Shaping a helical minibinder against a RelE/ParE family toxin

A tryptophan, the only one in the target, sits on a strand at the binding site, near a histidine, two arginines and a loop bearing leucines. The target is a bacterial RelE/ParE family toxin from a type II toxin-antitoxin system, and the binder is an 88-residue helical protein. Every structure and binding effect described here is a computational prediction, not a measurement.

Target sequence: MEIRRYTTASGRCPVDEYLDRLQKEERAEVIAVLESLSREGLKTPLVSMRHIDGKLWELRISRTRIFYVVVFGNAMVLLHAYKKQGQKAPHGKIRTALQRMADALT

Starting binder: SAKAMAAGVARLKSEAQTLLAKSKKELKKAIGRDAVKAKLYGKFKDAAKFAVDILEDAQEKPEEFDNQQVDFIETNLNANIAYFDGLQ

Here is the predicted structure of the unmutated complex.
Amino acid sequence: MEIRRYTTASGRCPVDEYLDRLQKEERAEVIAVLESLSREGLKTPLVSMRHIDGKLWELRISRTRIFYVVVFGNAMVLLHAYKKQGQKAPHGKIRTALQRMADALT
Amino acid sequence: SAKAMAAGVARLKSEAQTLLAKSKKELKKAIGRDAVKAKLYGKFKDAAKFAVDILEDAQEKPEEFDNQQVDFIETNLNANIAYFDGLQ
Repeated sequence: MEIRRYTTASGRCPVDEYLDRLQKEERAEVIAVLESLSREGLKTPLVSMRHIDGKLWELRISRTRIFYVVVFGNAMVLLHAYKKQGQKAPHGKIRTALQRMADALT
Repeated sequence: SAKAMAAGVARLKSEAQTLLAKSKKELKKAIGRDAVKAKLYGKFKDAAKFAVDILEDAQEKPEEFDNQQVDFIETNLNANIAYFDGLQ
């Protein structure tokens, strides 16, 4: 499975910026899961995923939450990442992810 | 067809519920005795619960799910079941 990252018009990668702010051990855990998904795709065992809305899904890795969409050709586009602070995603995080998904699908 | 997808969703939910029950049993055995196994079977329990919840949503709102998403769920659930069974 190809793992892609959403980039802004200016070329920034918000998911990579989030990952750079994590403590070293937590970042390594997230990267290890993303590497397993790259190698094994949907056959990767024990990955926590939730359906959010329409084609929008969320990876759950420790306290990290990563919104994504699977697109044609079996690619996973990482849209938005945040650290868990409650039981469900804040509406602002979902809105950002939906906007980026719409942009990425065009 | 819609009838075929609904039957597939129901089958997958039953399989996810079975994994959930088995995972809870193994977790109870491990708690307080084997921290590595408790963490592992806790992950199986969480993954199985997520699958049950997603498949319940697919039963309640089938028009919001397409065959690719159901195949996604099936592929991931089967991988978890195979991993669990390999540990027994």

Each variant is built on the best design so far, called the template, and compared with it. All edits are to the binder.

What does F50D, in helix 2, do to the starting design? Predicted affinity rises sharply. The binder's Phe50 lies against the target's Arg50, whereas Asp50 forms a salt bridge with that arginine and a hydrogen bond to the target's Ser48. A carboxylate probably suits this polar, positively charged strand better than an aromatic ring does. This variant becomes the template.

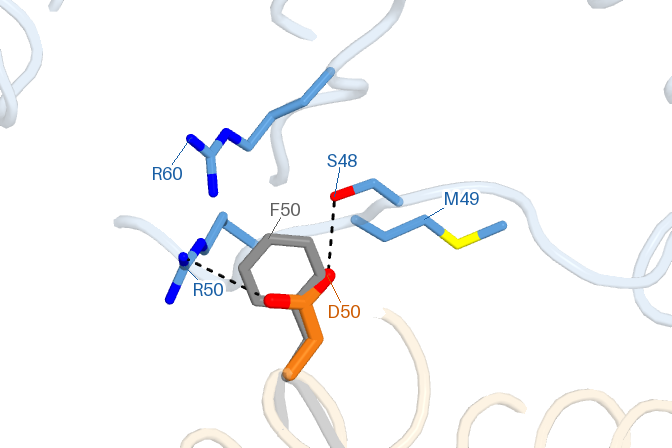
F50D is shown with the old side chain in gray, the new one in orange, and the target's Ser48, Met49, Arg50 and Arg60 in blue. These views use one predicted model apiece and draw its polar contacts as dashes; the description keeps to bonds found in a majority of the models.

How does D53T, a turn further along helix 2, fare? It is predicted to be harmless but no help, and the template stays. The binder's Asp53 has a salt bridge to the target's Arg50, which threonine only grazes. That bridge seems dispensable, perhaps because the binder's Asp50 already offers the arginine a negative charge.

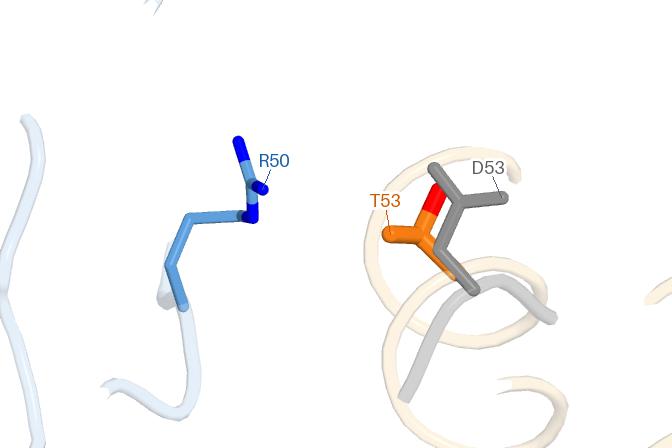
D53T appears beside the target's Arg50.

What happens when E64F, in the loop before helix 3, is paired with Q69Y in that helix? The variant is far less likely to bind, by the model, and is set aside. Replacing the binder's Glu64 removes a like charge near the target's Asp53, but phenylalanine finds no lasting contact. The binder's Tyr69 rests against the target's Lys55 and Trp57, giving up the hydrogen bond that glutamine makes to the backbone of the target's Gly54. The lost bond or the added bulk could be costly, though neither edit can be blamed alone.

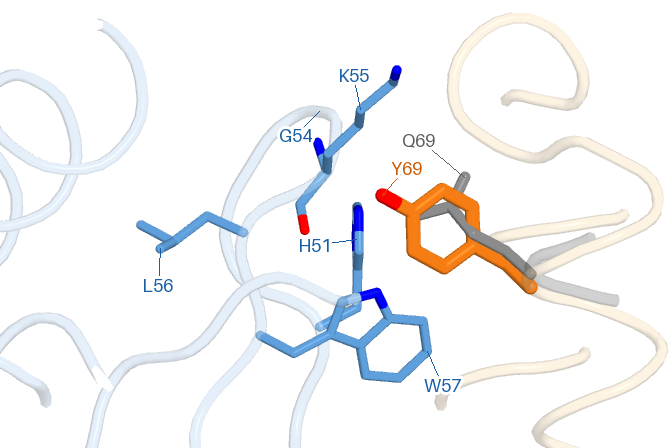
Q69Y is drawn with the target's His51, Gly54, Lys55 and Trp57.

Where does I54S, in helix 2, leave the design? Predicted affinity is much higher, and the edit joins F50D in the template. The binder's Ile54 touches the target's Trp57. Serine keeps that contact and adds a hydrogen bond to the backbone of the target's His51. Nearby, the binder's Leu40 reaches the target's Leu46, and the backbone of the binder's Ala47 takes over from Asp50 in bonding to the target's Ser48. A small polar side chain plausibly lets the helix settle closer to the strand while satisfying a backbone group.

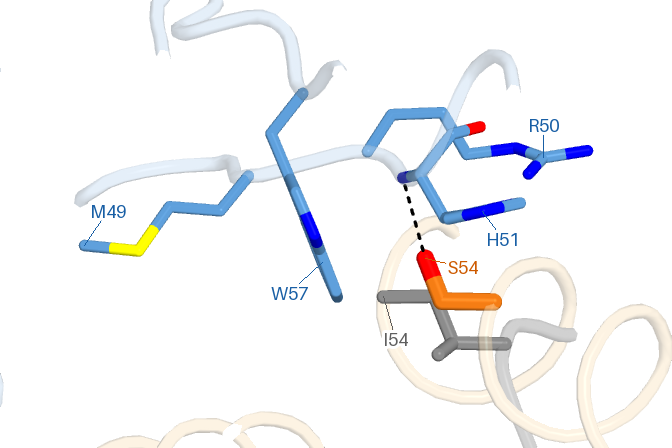
I54S is seen with the target's Met49, Arg50, His51 and Trp57.

What comes of combining D53Q in helix 2 with N76L in helix 3? Predicted affinity falls steeply, so neither is kept. The binder's residue 53 leans on the target's Arg50 either way. The binder's Leu76 still meets the target's Met49, but cannot make asparagine's hydrogen bonds to the target backbone at Leu42 and Thr44, and the binder's Thr75 loses the target's Lys43. Since position 53 tolerates threonine, N76L is the likelier cause, although it is not tested alone.

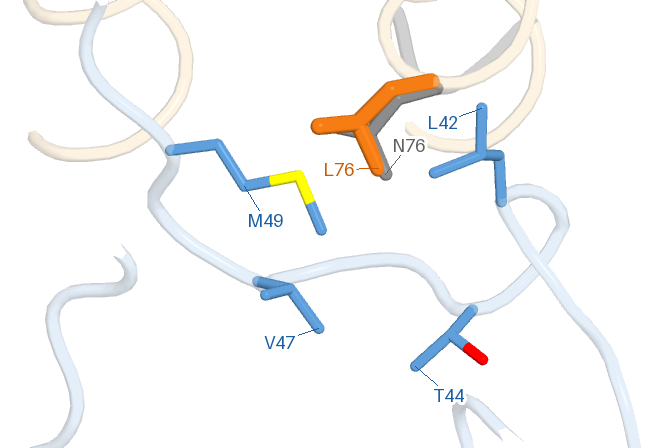
N76L is pictured with the target's Leu42, Thr44, Val47 and Met49.

How does the design respond to D46S, in helix 2? Predicted affinity holds about level, and the template is unchanged. Both side chains only brush the target's Ser48, which suggests that this position is peripheral and its charge adds little.

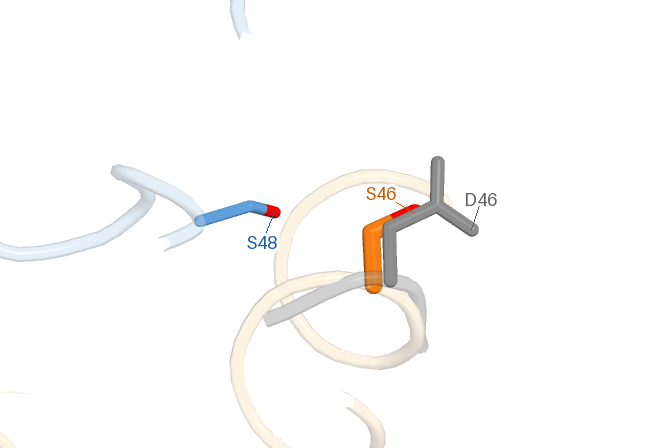
D46S is shown near the target's Ser48.

What is the effect of F65N, in the binder's loop? It is predicted to be very harmful and is dropped. The binder's Phe65 lies against the target's His51, while asparagine has no stable partner. The binder's Asp57 also loses its hydrogen bond to that histidine, and the binder's Ser54 parts from the target's Trp57. The ring may therefore brace several neighboring contacts as well as making its own.

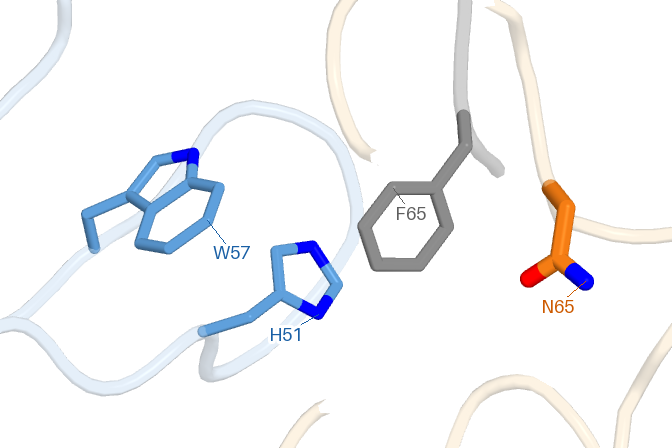
F65N appears with the target's His51 and Trp57.

What about Q69V, in helix 3? By the model, this variant is much less likely to bind, so glutamine stays. Valine touches the target's His51 and Trp57 but cannot bond to the backbone of its Gly54. Again the binder's Asp57 loses the target's His51, and the binder's Ser54 loses the target's Trp57. The cost may come from a short, branched side chain disturbing this cluster, and need not lie in the missing bond alone.

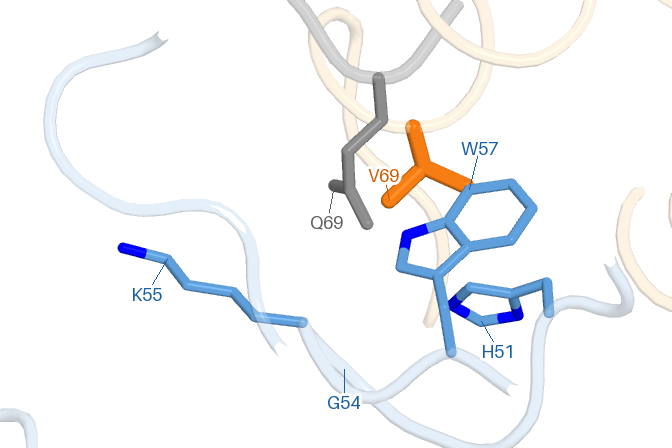
Q69V is drawn among the target's His51, Gly54, Lys55 and Trp57.

How does F44I, in helix 2, compare with the template? It is about as likely to bind, by the model, and is not adopted. Isoleucine covers the target's Leu46 as phenylalanine does, although the binder's Leu40 slips away from it. This hydrophobic contact apparently has no need of an aromatic ring.

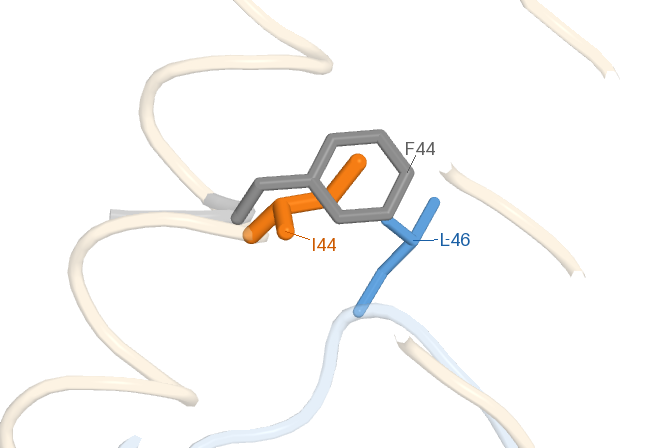
F44I is seen beside the target's Leu46.

What does F65Y do in the binder's loop? Predicted affinity is lower, and phenylalanine remains. Tyrosine keeps the contact with the target's His51 and adds a hydrogen bond to it, but the binder's Asp57 loses its own bond to that histidine. The binder's Ala47 and Ser54 also lose their links to the target's Ser48 and Trp57, respectively. The new hydrogen bond seems to come at the expense of more useful contacts.

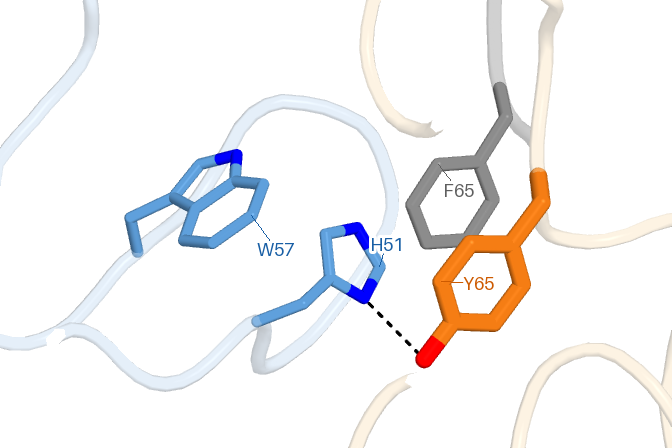
F65Y is pictured with the target's His51 and Trp57.

And F65E, at the same position? Predicted affinity falls a long way, and the edit is discarded. Like asparagine, glutamate makes no persistent contact, and the binder's Ser54 and Asp57 suffer the same losses. Together, the substitutions here suggest that the target's His51 favors an aromatic neighbor, preferably one without a hydroxyl.

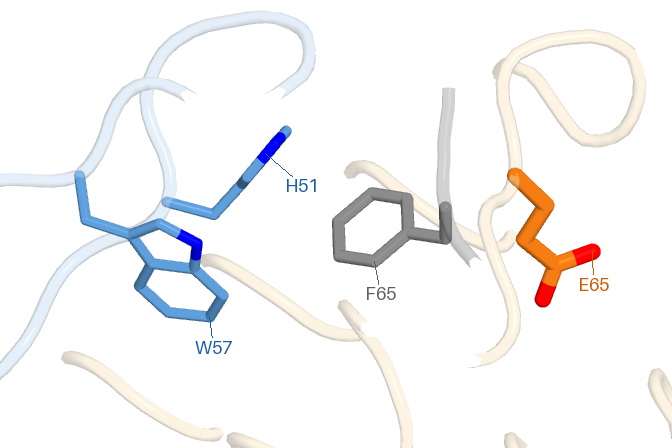
F65E is shown alongside the target's His51 and Trp57.

What follows from N80S, in helix 3? Predicted affinity scarcely moves, and the template keeps asparagine. Serine gives up the contact with the target's Pro45 but preserves the hydrogen bond to the backbone of its Leu46. Either polar side chain appears able to serve this part of the target's loop.

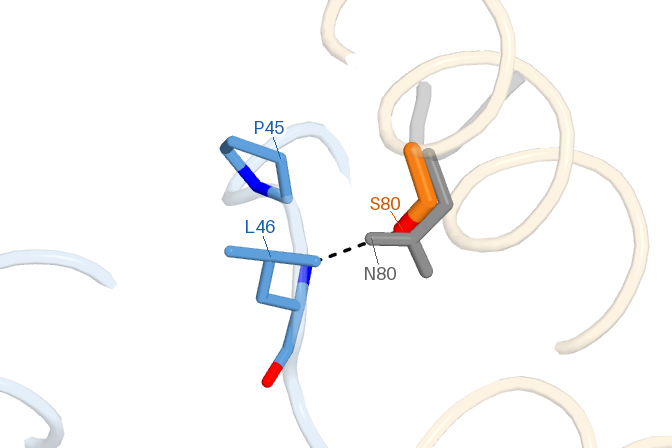
N80S appears next to the target's Pro45 and Leu46.

How does D57K, in helix 2, turn out? The charge reversal is predicted to be strongly harmful and is not carried forward. The binder's Asp57 forms a salt bridge with the target's Arg50 and a hydrogen bond to its His51. Lysine bonds instead to the target backbone at His51 and Ile52. Those bonds probably cannot repay losing the bridge and bringing a positive charge near an arginine.

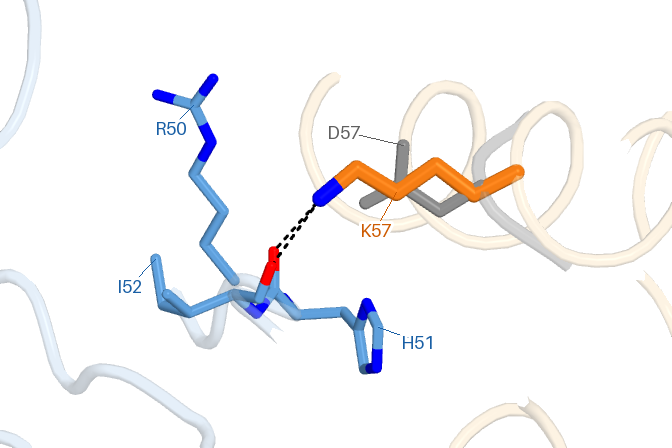
D57K is drawn with the target's Arg50, His51 and Ile52.

What results from E64Q in the loop together with F72N in helix 3? The pair is predicted to be helpful, and both enter the template. The binder's Glu64 bonds to the backbone of the target's Gly54 but sits close to the target's Asp53, another acid. Glutamine retains the backbone bond and replaces the repulsion with a hydrogen bond to that aspartate. The binder's Phe72 touches the target's Leu42, Val70 and Gly73, of which asparagine keeps only Leu42. Relief of the charge clash is an attractive explanation, but the credit cannot be divided between the edits.

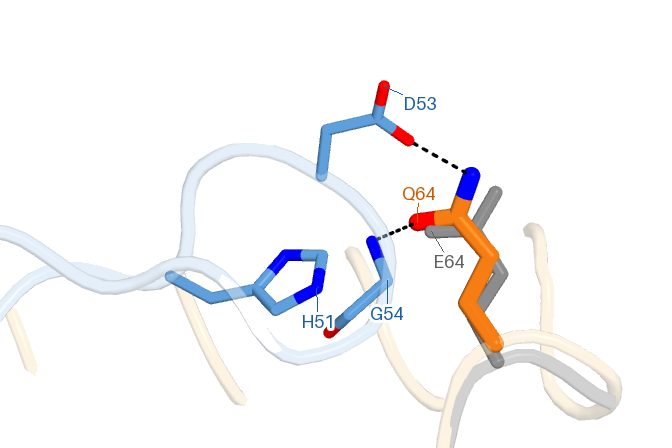
E64Q is seen with the target's His51, Asp53 and Gly54.

What does D57P bring to helix 2? The variant is less likely to bind, by the model, so aspartate is retained. Proline has no salt bridge to the target's Arg50 and hardly reaches its His51, while the binder's Gln64 loses its bonds to the target's Asp53 and Gly54. Proline can also strain a helix, but the lysine result suggests that losing the aspartate matters in itself.

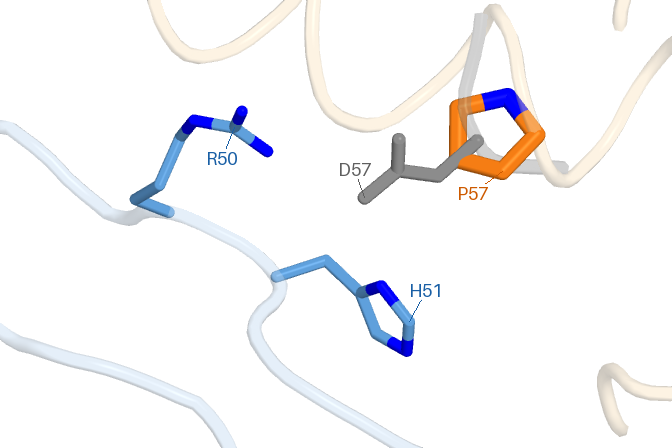
D57P is pictured near the target's Arg50 and His51.

How do A51L in helix 2 and Q69M in helix 3 fare together? They are predicted to be harmless, with no clear gain, and the template stands. The binder's Ala51 only skims the target's Met49, and leucine finds no steady partner. The binder's Met69 trades the backbone bond to the target's Gly54 for contact with its Lys55 and Trp57, so that bond is not indispensable here. Flexible, unbranched methionine may fit where valine and tyrosine do not, though compensation from A51L or the newer template cannot be excluded.

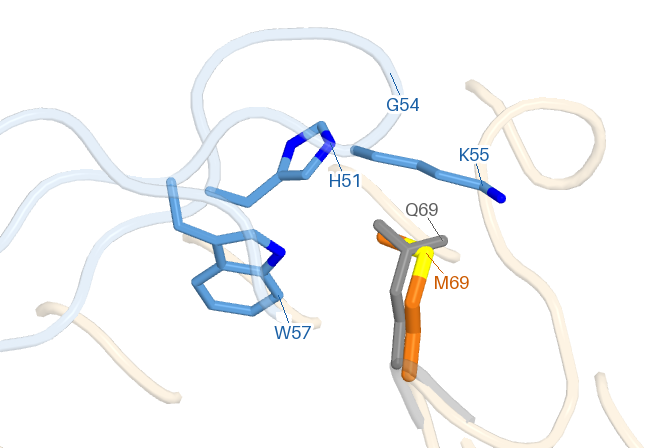
Q69M is shown among the target's His51, Gly54, Lys55 and Trp57.

What does N80S do now that the template carries E64Q and F72N? Predicted affinity is again about the same, and the edit is left out. Serine still bonds to the backbone of the target's Leu46. The binder's Leu40 and Lys43 lose touch with that leucine while the binder's Ala47 gains it, shifts that seem to matter little overall.

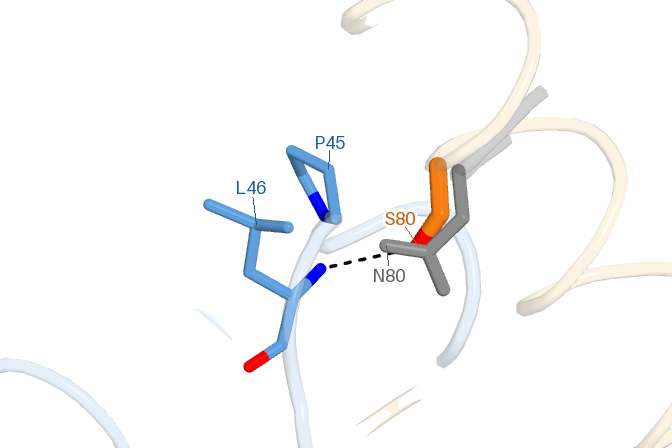
N80S is drawn beside the target's Pro45 and Leu46.

The best design overall carries F50D, I54S, E64Q and F72N. Its predicted affinity is far higher than that of the start, and its interface is modelled with confidence.

Final binder: SAKAMAAGVARLKSEAQTLLAKSKKELKKAIGRDAVKAKLYGKFKDAAKDAVDSLEDAQEKPEQFDNQQVDNIETNLNANIAYFDGLQ

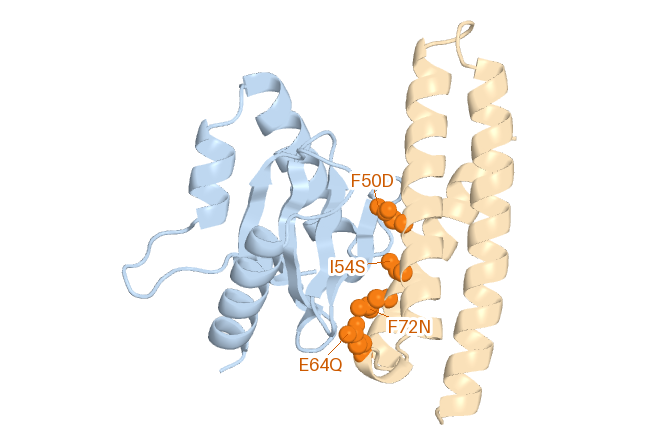
The whole final complex shows the target in pale blue and the binder in pale orange, with side chains that differ from the start as orange spheres.

Along the target's strand from Ser48 to His51, the predictions favor a polar, acidic face on helix 2. The binder's Asp50 ends up paired with the target's Arg60, and the binder's Asp57 with the target's Arg50 and His51. Between them, a small serine at binder position 54 reaches the target backbone beside Trp57. In the binder's loop, phenylalanine is preferred at 65, and neutral glutamine at 64 is favored in company with asparagine at 72. Helix 3 appears to want an unbranched side chain at 69 and polar ones at 76 and 80 that bond to the backbone of the target's loop, though the evidence for 76 comes from paired edits.

Binder positions 44, 46, 53 and 80 tolerate the substitutions tried. The predictions argue against phenylalanine at 50, isoleucine at 54, lysine or proline at 57, valine at 69, and removing or hydroxylating the ring at 65. They also favor keeping the cluster around the target's His51 intact over adding a contact that disturbs it.